# Side-chain preferences of a minibinder against a DinB-like protein

The target is a DinB-like domain-containing protein. Its binding site combines a helical face rich in aromatic residues with flanking loops and a short strand.

Target sequence: MKRLLAFLLFSMFSAATLLAQKPNFIEGVGQGYDGEWTHVSRQLIALAEAIPADKYAWRPAPGVRSTGEVIMHIAGANFYFLSLMGQKLPPDFQSVDEEKVAPEKAKVVDWLKRSLDAAGNARAHVTAADLKKTAKFLDHTVTHDDIYLRMVIHNNEHMGQLVAYARMNGVVPPWSEK

Starting 69-residue minibinder: DDEVESMLQQLFFFGRFMKGRSPSFAKEITDFLEEIKDMDDDDRKDVVKSAYDRFQSNKEFPEKFLAAL

Predicted structure:
């Protein structure tokens, strides 16, 4: 009876944790780049999904990117950084009209997820030798390792912006809910 | 070839990211990319390299592009 109850409690806890997973602060800690990328990727998706569709055209001030424009910018920047390392653009990204897409939550969230998947897949196949390869970022010669680090930083920069946007529109980030 | 393809992708992003901060510069790039899309690979190589160098030599480009990121 005690062993069966412990098994059931463990199983219930494990299943509940997997089903209710949110990108809490401890996620990815101690796992290097892969942990940090997983964490920011899940935070971005959680925010993009939590912000209501009618807030995707909202902007905090004139001349500042709207919700949808920020998310499309994140997606475009992810593809840009990958292209510096030789990855080819998705064919349909070249023809997208970002201004027309930005107010459309479903399309914007889809582009975000595709860009995050592309970056994750590229990193999953990288070797230590690959990270030492060089690329040009404008007039700078950098390593692939430098580009991946900038990708995490850039995604996290805009994640913080989207937290502010969410809260200004009455949306609590999912990881801040009790 | 891989070098030309890389330059084409960089030109695409120059146009995409600069649209909000310098619409006229972005339009020049996107018009150029449209003009050459049906060009033969051999003819396109020199034109793309020349355009890449020209757009990067714009004195305001590095600062405006970095600000758009």
């Amino acid at each position: 009876m005690k062993r069966l109850l412990a098994f059931l409690l463990f199983s219930m806890f494990s299943a509940a944790t997997l089903l209710a997973q949110k990108p809490n602060f401890i996620e990815g800690v101690g796992q290097g780049y892969d942990g940090e990328w997983t964490h920011v990727s899940r935070q971005l998706i959680a925010l993009a999904e939590a912000i209501p569709a009618d807030k995707y055209a909202w902007r905090p001030a004139p001349g500042v990117r709207s919700t949808g424009e920020v998310i499309m910018h994140i997606a475009g920047a992810n593809f840009y950084f990958l292209s510096l390392m030789g990855q080819k653009l998705p064919p349909d990204f070249q023809s997208v009209d970002e201004e027309k897409v930005a107010p459309e939550k479903a399309k914007v969230v889809d582009w975000l997820k595709r860009s995050l998947d592309a970056a994750g897949n590229a990193r999953a196949h990288v070797t230590a030798a690959d990270l030492k390869k060089t690329a040009k970022f404008l007039d700078h010669t950098v390593t692939h390792d430098d580009i991946y680090l900038r990708m995490v930083i850039h995604n996290n920069e805009h994640m913080g912006q989207l937290v502010a946007y969410a809260r200004m529109n009455g949306v609590v980030p999912p990881w801040s809910e009790k | 070839d891989d070098e030309v393809e890389s330059m084409l992708q960089q030109l695409f992003f120059f146009g995409r990211f600069m649209k909000g901060r310098s619409p006229s510069f972005a339009k020049e790039i996107t018009d150029f990319l449209e003009e050459i899309k049906d060009m033969d690979d051999d003819d396109r190589k020199d034109v793309v390299k020349s355009a890449y160098d020209r757009f990067q030599s714009n004195k305001e480009f590095p600062e405006k592009f970095l600000a758009a990121l």

The binder's first helix lies against target Gly76, Tyr80, Leu89 and Phe93, while its fourth helix and tail reach target Phe137, Leu138, His73 and His154. All structures and effects on binding described here are computed predictions, not laboratory measurements. Each variant is made from the incumbent, the best design so far, and compared with it. Substitutions always refer to the binder.

## 1. Phe12Arg + Arg16Ala + Phe17Arg

In the first helix, Phe12 touches target Leu89, Phe93 and Gln94, Arg16 pairs with target Glu98, and Phe17 covers target Gly76, Ala77 and Tyr80. Predicted affinity is far lower, and no reliable pose emerges. Placing charges against nonpolar surface while removing a salt bridge probably undermines the interface.

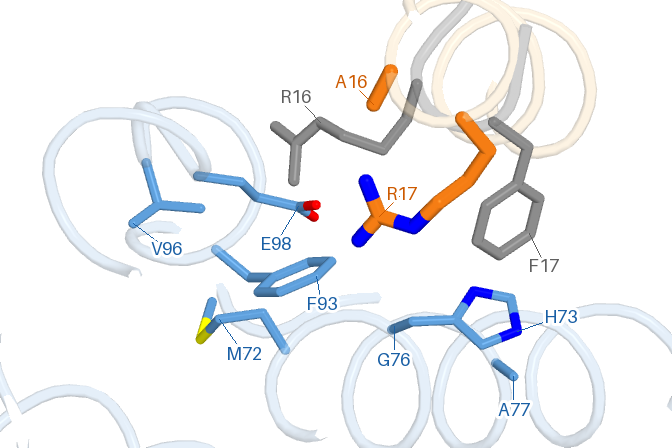
Phe17Arg and Arg16Ala overlaid on the earlier pose, with old side chains gray, new ones orange, and target residues, including Gly76 and Glu98, blue. Throughout, dashed lines are the polar contacts of just the one model drawn; the text follows the consensus of the predictions, so the two can differ.

## 2. Gln10Met + Leu66Ile + Leu69Asp

Binder Gln10 grazes target Leu84, both leucines touch target Phe137, and the Leu69 backbone hydrogen-bonds to target His73 and His154. The variant has lower predicted affinity. The pose changes, with Asp69 pairing with target Arg65, apparently a poor exchange for the leucine's anchorage.

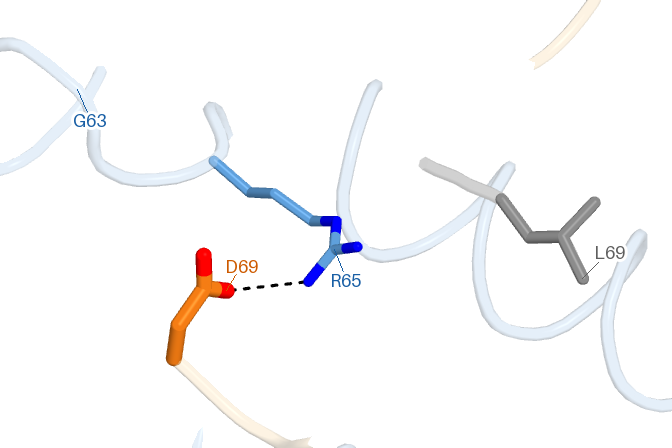
Leu69Asp near target Gly63 and Arg65, with the old binder overlaid on the new pose.

## 3. Leu8Ile + Gln9Phe + Arg16Lys + Pro62Arg

Binder Leu8 makes no lasting contact, Gln9 touches target Ser83 and Leu89, Arg16 pairs with target Glu98, and Pro62 grazes target Leu138. Predicted affinity is higher, and all four substitutions carry forward. Phe9 lies against target Lys88 and Leu89, Lys16 keeps the salt bridge, and Arg62 adds another with target Asp139. Both nonpolar packing and charge pairing may contribute.

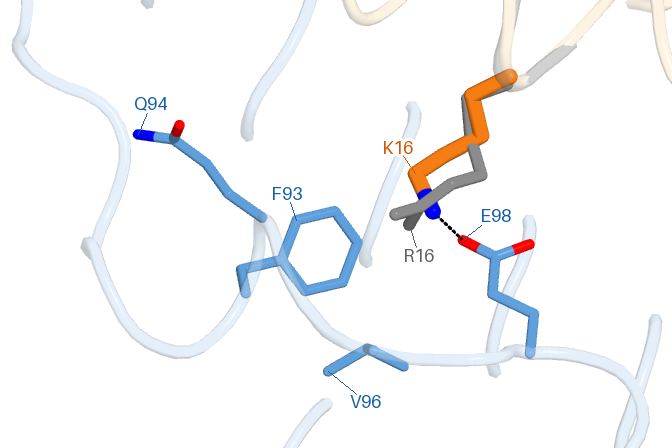
Arg16Lys beside target Phe93 and Glu98.

## 4. Phe14Tyr + Lys16Phe

Binder Phe14 touches target Leu138, while Lys16 meets target Phe93 and Glu98. The pair gives higher predicted affinity and joins the incumbent. Tyr14 keeps its contact, and Phe16 covers target Gly76 and Phe93, suggesting that nonpolar burial can offset a lost salt bridge.

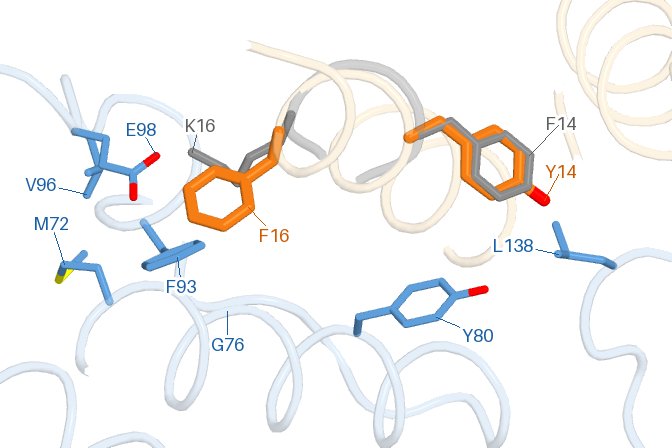
Lys16Phe and Phe14Tyr with target Gly76, Phe93 and Leu138.

## 5. Phe9Tyr + Phe12Trp + Tyr52Ile + Phe65Leu

Binder Phe9 and Phe12 share target Leu89, Tyr52 grazes target Lys136, and Phe65 bridges target Tyr80 and Leu138. Here predicted affinity is lower. Tyr9 and Trp12 gain hydrogen bonds to the target backbone, but Trp12 loses target Leu89 and Leu65 loses target Tyr80. The lost packing may outweigh the new bonds.

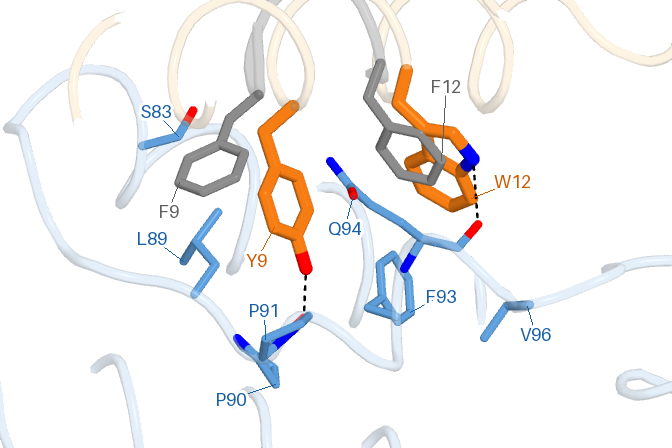
Phe9Tyr and Phe12Trp near target Leu89, Pro90 and Gln94.

## 6. Phe12Gln + Gln56Tyr

Binder Phe12 rests on target Leu89, Phe93 and Gln94, and Gln56, in the third helix, on target Leu138. Predicted affinity is much lower. With no dependable pose, contacts cannot show whether the lost ring or the added bulk is responsible.

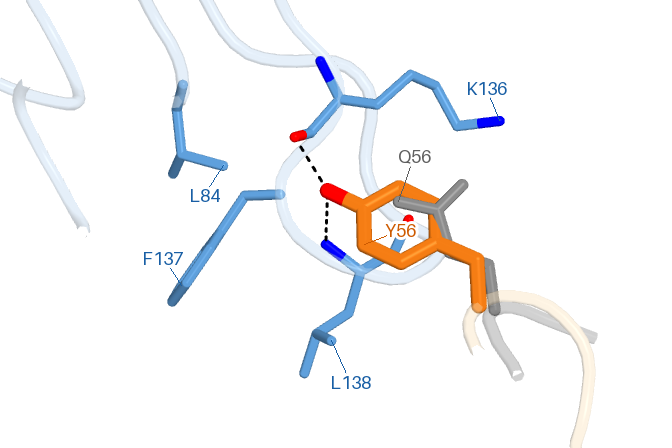
Gln56Tyr near target Leu84 and Leu138.

## 7. Phe13Tyr + Gln56Lys + Arg62Asn

Binder Phe13 sits among target Gly76, Phe79, Tyr80, Leu89 and Phe93. Gln56 touches target Leu138, and Arg62 pairs with target Asp139. The result is far lower predicted affinity. Lys56 keeps its contact, but Asn62 loses the salt bridge, and Tyr13 brings a hydroxyl into a nonpolar pocket, where shedding its water is probably costly.

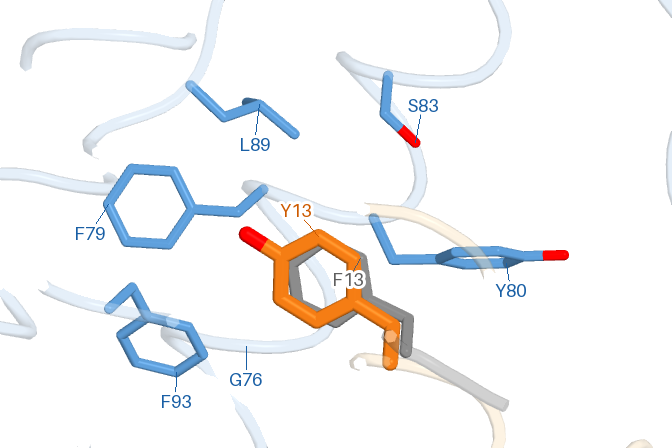
Phe13Tyr among target Phe79, Tyr80 and Phe93.

## 8. Phe9Asn + Phe12Tyr + Leu69Ser

Both binder phenylalanines contact target Leu89 and Gln94, while Leu69 meets target Phe137. Predicted affinity ends up far lower. Tyr12 retains its packing, but Asn9 and Ser69 scarcely reach the target, suggesting that small polar residues loosen both ends of the interface.

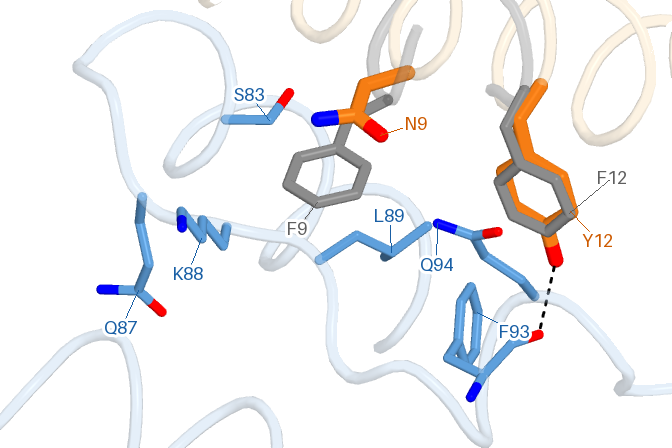
Phe12Tyr and Phe9Asn beside target Leu89, Phe93 and Gln94.

## 9. Gln10Ile + Phe12Met + Gln56Tyr + Phe65Gln

Binder Gln10 touches target Leu84, Phe12 covers target Leu89 and Phe93, and Gln56 and Phe65 share target Leu138. This combination has much lower predicted affinity. Ile10 adds packing and Tyr56 hydrogen-bonds to target Tyr80, but Met12 holds only target Gln94 and Gln65 disengages. The gains apparently cannot replace the lost aromatic packing.

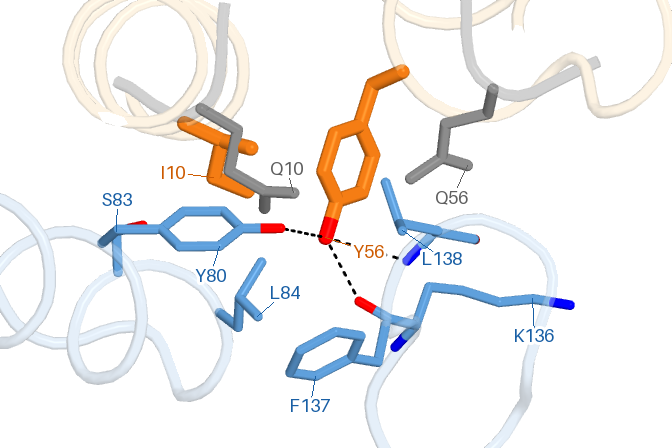
Gln56Tyr and Gln10Ile near target Tyr80, Leu84 and Leu138.

## 10. Phe13Ile + Arg21Asn + Phe61Trp + Leu66Arg

Binder Phe13 fills the nonpolar pocket, loop residue Arg21 lies near the like-charged target Arg65, Phe61 grazes target Leu138, and Leu66 covers target Phe137 and Leu138. Predicted affinity is lower. Ile13 reaches less of the pocket, and Arg66 trades packing for a salt bridge with target Asp139, possibly leaving a hydrophobic patch uncovered.

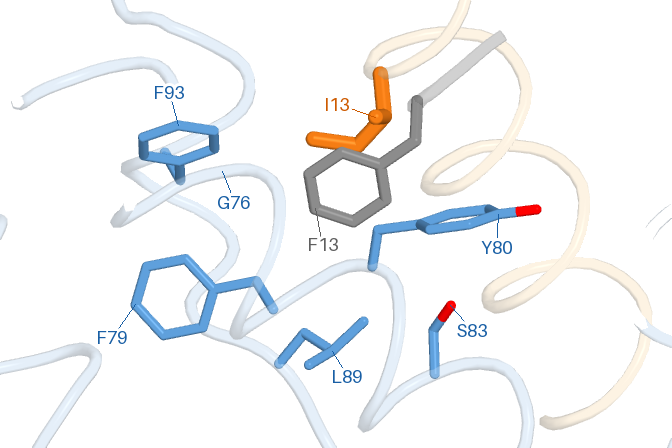
Phe13Ile among target Gly76, Tyr80 and Phe93.

## 11. Tyr14Met + Phe17Trp + Arg21Glu

Binder Tyr14 touches target Leu138, Phe17 lies over target Gly76 and Ala77, and Arg21 neighbors target Arg65. The substitutions yield lower predicted affinity. Met14 moves to target Tyr80, and Glu21 finds no stable partner. Trp17 reaches target His154 but leaves Gly76, perhaps because its larger ring fits less closely.

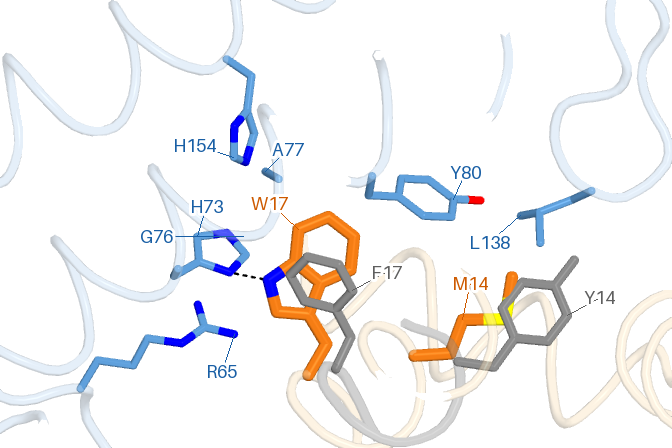
Phe17Trp and Tyr14Met with target Gly76, Tyr80 and His154.

## 12. Gln10Trp + Phe13Ile + Leu69Tyr

Binder Gln10 meets target Leu84, Phe13 occupies the pocket, and Leu69 rests against target Phe137. Predicted affinity is far lower, with no convincing pose. Crowding by the larger rings is plausible, though no contacts confirm it.

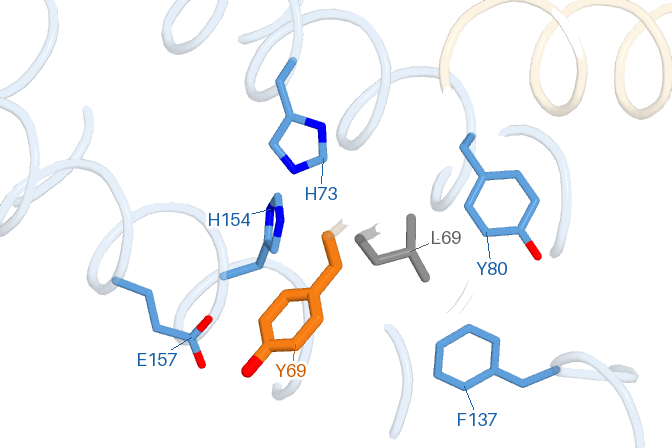
Leu69Tyr near target His73, Phe137 and His154.

## 13. Glu5Val + Phe9Ser + Phe13Asp + Gln56Phe

Binder Glu5 pairs with target Lys88, Phe9 and Phe13 share target Leu89, and Gln56 touches target Leu138. The variant shows much lower predicted affinity and cannot be placed reliably. Removing two rings from the first helix and directing a carboxylate at the pocket are likely liabilities.

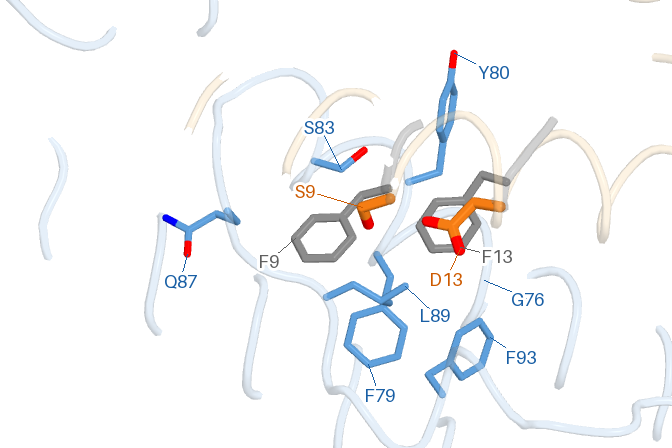
Phe13Asp and Phe9Ser overlaid on the earlier pose near target Phe79, Leu89 and Phe93.

## 14. Phe12His + Phe17Trp + Arg21Tyr

Binder Phe12 contacts target Leu89, Phe93 and Gln94, Phe17 covers the helix around target Gly76, and Arg21 faces target Arg65. Predicted affinity comes out lower. Tyr21 leans on that arginine, His12 keeps only target Gln94, and Trp17 loses target Gly76 and Tyr80, again suggesting a poor fit for tryptophan.

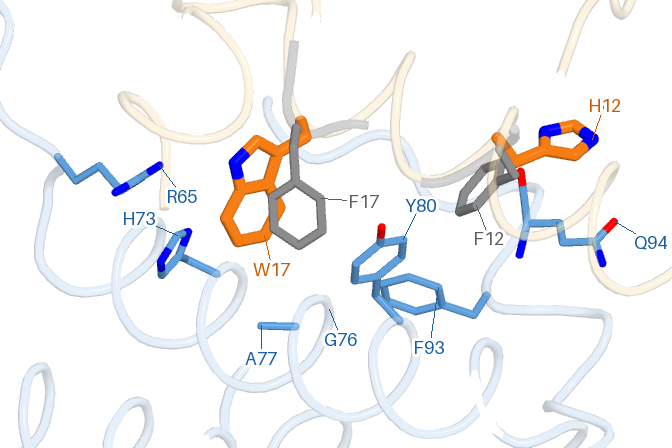
Phe17Trp and Phe12His with target His73, Ala77 and Gln94.

## 15. Gln10Ile + Tyr14Phe

Binder Gln10 and Tyr14 touch target Leu84 and Leu138, respectively. Predicted affinity is essentially unchanged, so the incumbent stays. Both replacements keep the same partners, suggesting that neither the amide nor the hydroxyl matters much here.

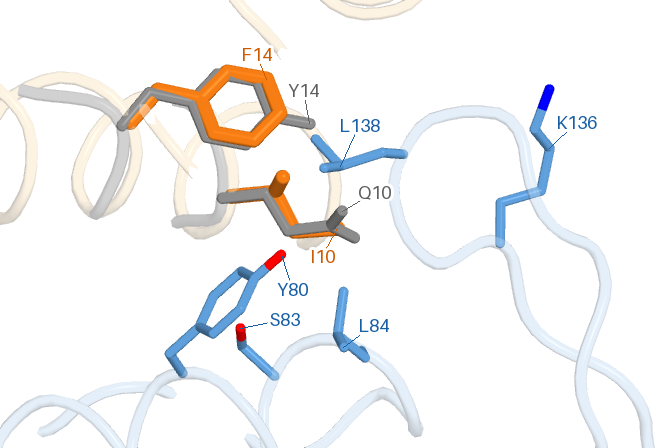
Gln10Ile and Tyr14Phe beside target Leu84 and Leu138.

## 16. Phe12His + Phe13Ile + Phe16Lys

All three binder phenylalanines touch target Phe93, and the latter two also cover target Gly76. Predicted affinity is higher, making this variant the incumbent. His12 touches target Gln94, and Ile13 contacts target Gly76, Tyr80 and Phe93. Lys16 pairs with target Glu98 and hydrogen-bonds to the backbone of target Phe93, Gln94 and Val96.

Binder Phe9 now reaches target Phe79, while Gln10 and Tyr14 reach target Tyr80. Smaller side chains may let the helix settle differently. His12 and Ile13 each appeared in unsuccessful variants, so their value may depend on the accompanying substitutions.

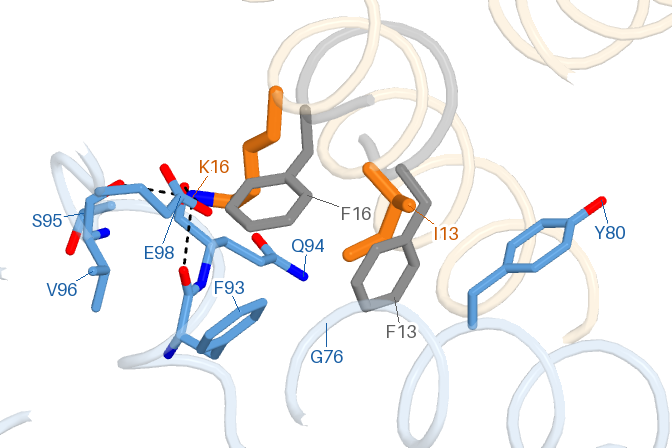
Phe16Lys and Phe13Ile with target Tyr80, Phe93 and Glu98.

## 17. Ile13Lys + Phe17Tyr

Binder Ile13 occupies the pocket, and Phe17 covers target His73, Gly76 and Ala77. The pair has lower predicted affinity. Lys13 reaches target Glu98 but loses target Phe93, while Tyr17 exchanges its packing for a hydrogen bond to target His73. Polar contacts seem poor compensation for burial here.

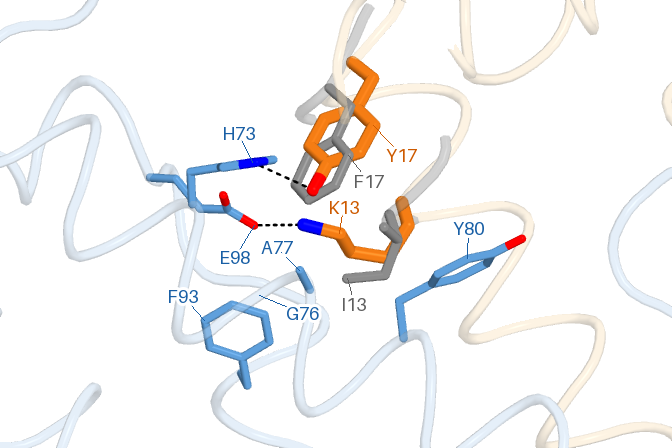
Ile13Lys and Phe17Tyr near target His73, Phe93 and Glu98.

## What the target wants from a binder

The best design is variant 16, which builds on variants 3 and 4 and has far higher predicted affinity than the starting design.

Final sequence: DDEVESMIFQLHIYGKFMKGRSPSFAKEITDFLEEIKDMDDDDRKDVVKSAYDRFQSNKEFREKFLAAL

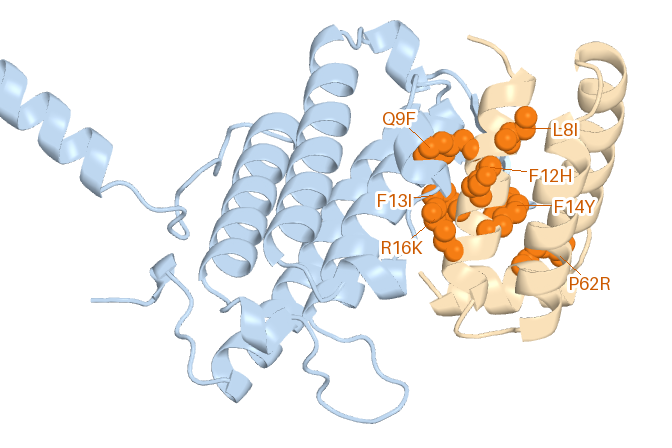
The final complex, with the target pale blue, the binder pale orange, and side chains that differ from the start as orange spheres.

Because every variant combines substitutions, individual preferences remain inferences. In the binder's first helix, the predictions favor a nonpolar core: Phe9 against target Phe79 and Leu89, isoleucine or phenylalanine at position 13 between target Tyr80 and Phe93, and Phe17 over the small target residues Gly76 and Ala77. Alongside His12 and Ile13, they favor Lys16, whose amine suits target Glu98 and the nearby backbone.

At the binder's other end, they favor Arg62 opposite target Asp139, with hydrophobic Phe65, Leu66 and Leu69 covering the patch around target Phe137 and Leu138. They disfavor polar or charged residues at binder positions 13 and 69, small polar residues at 9, any tested replacement of Phe17, and giving up core packing for additional hydrogen bonds or salt bridges.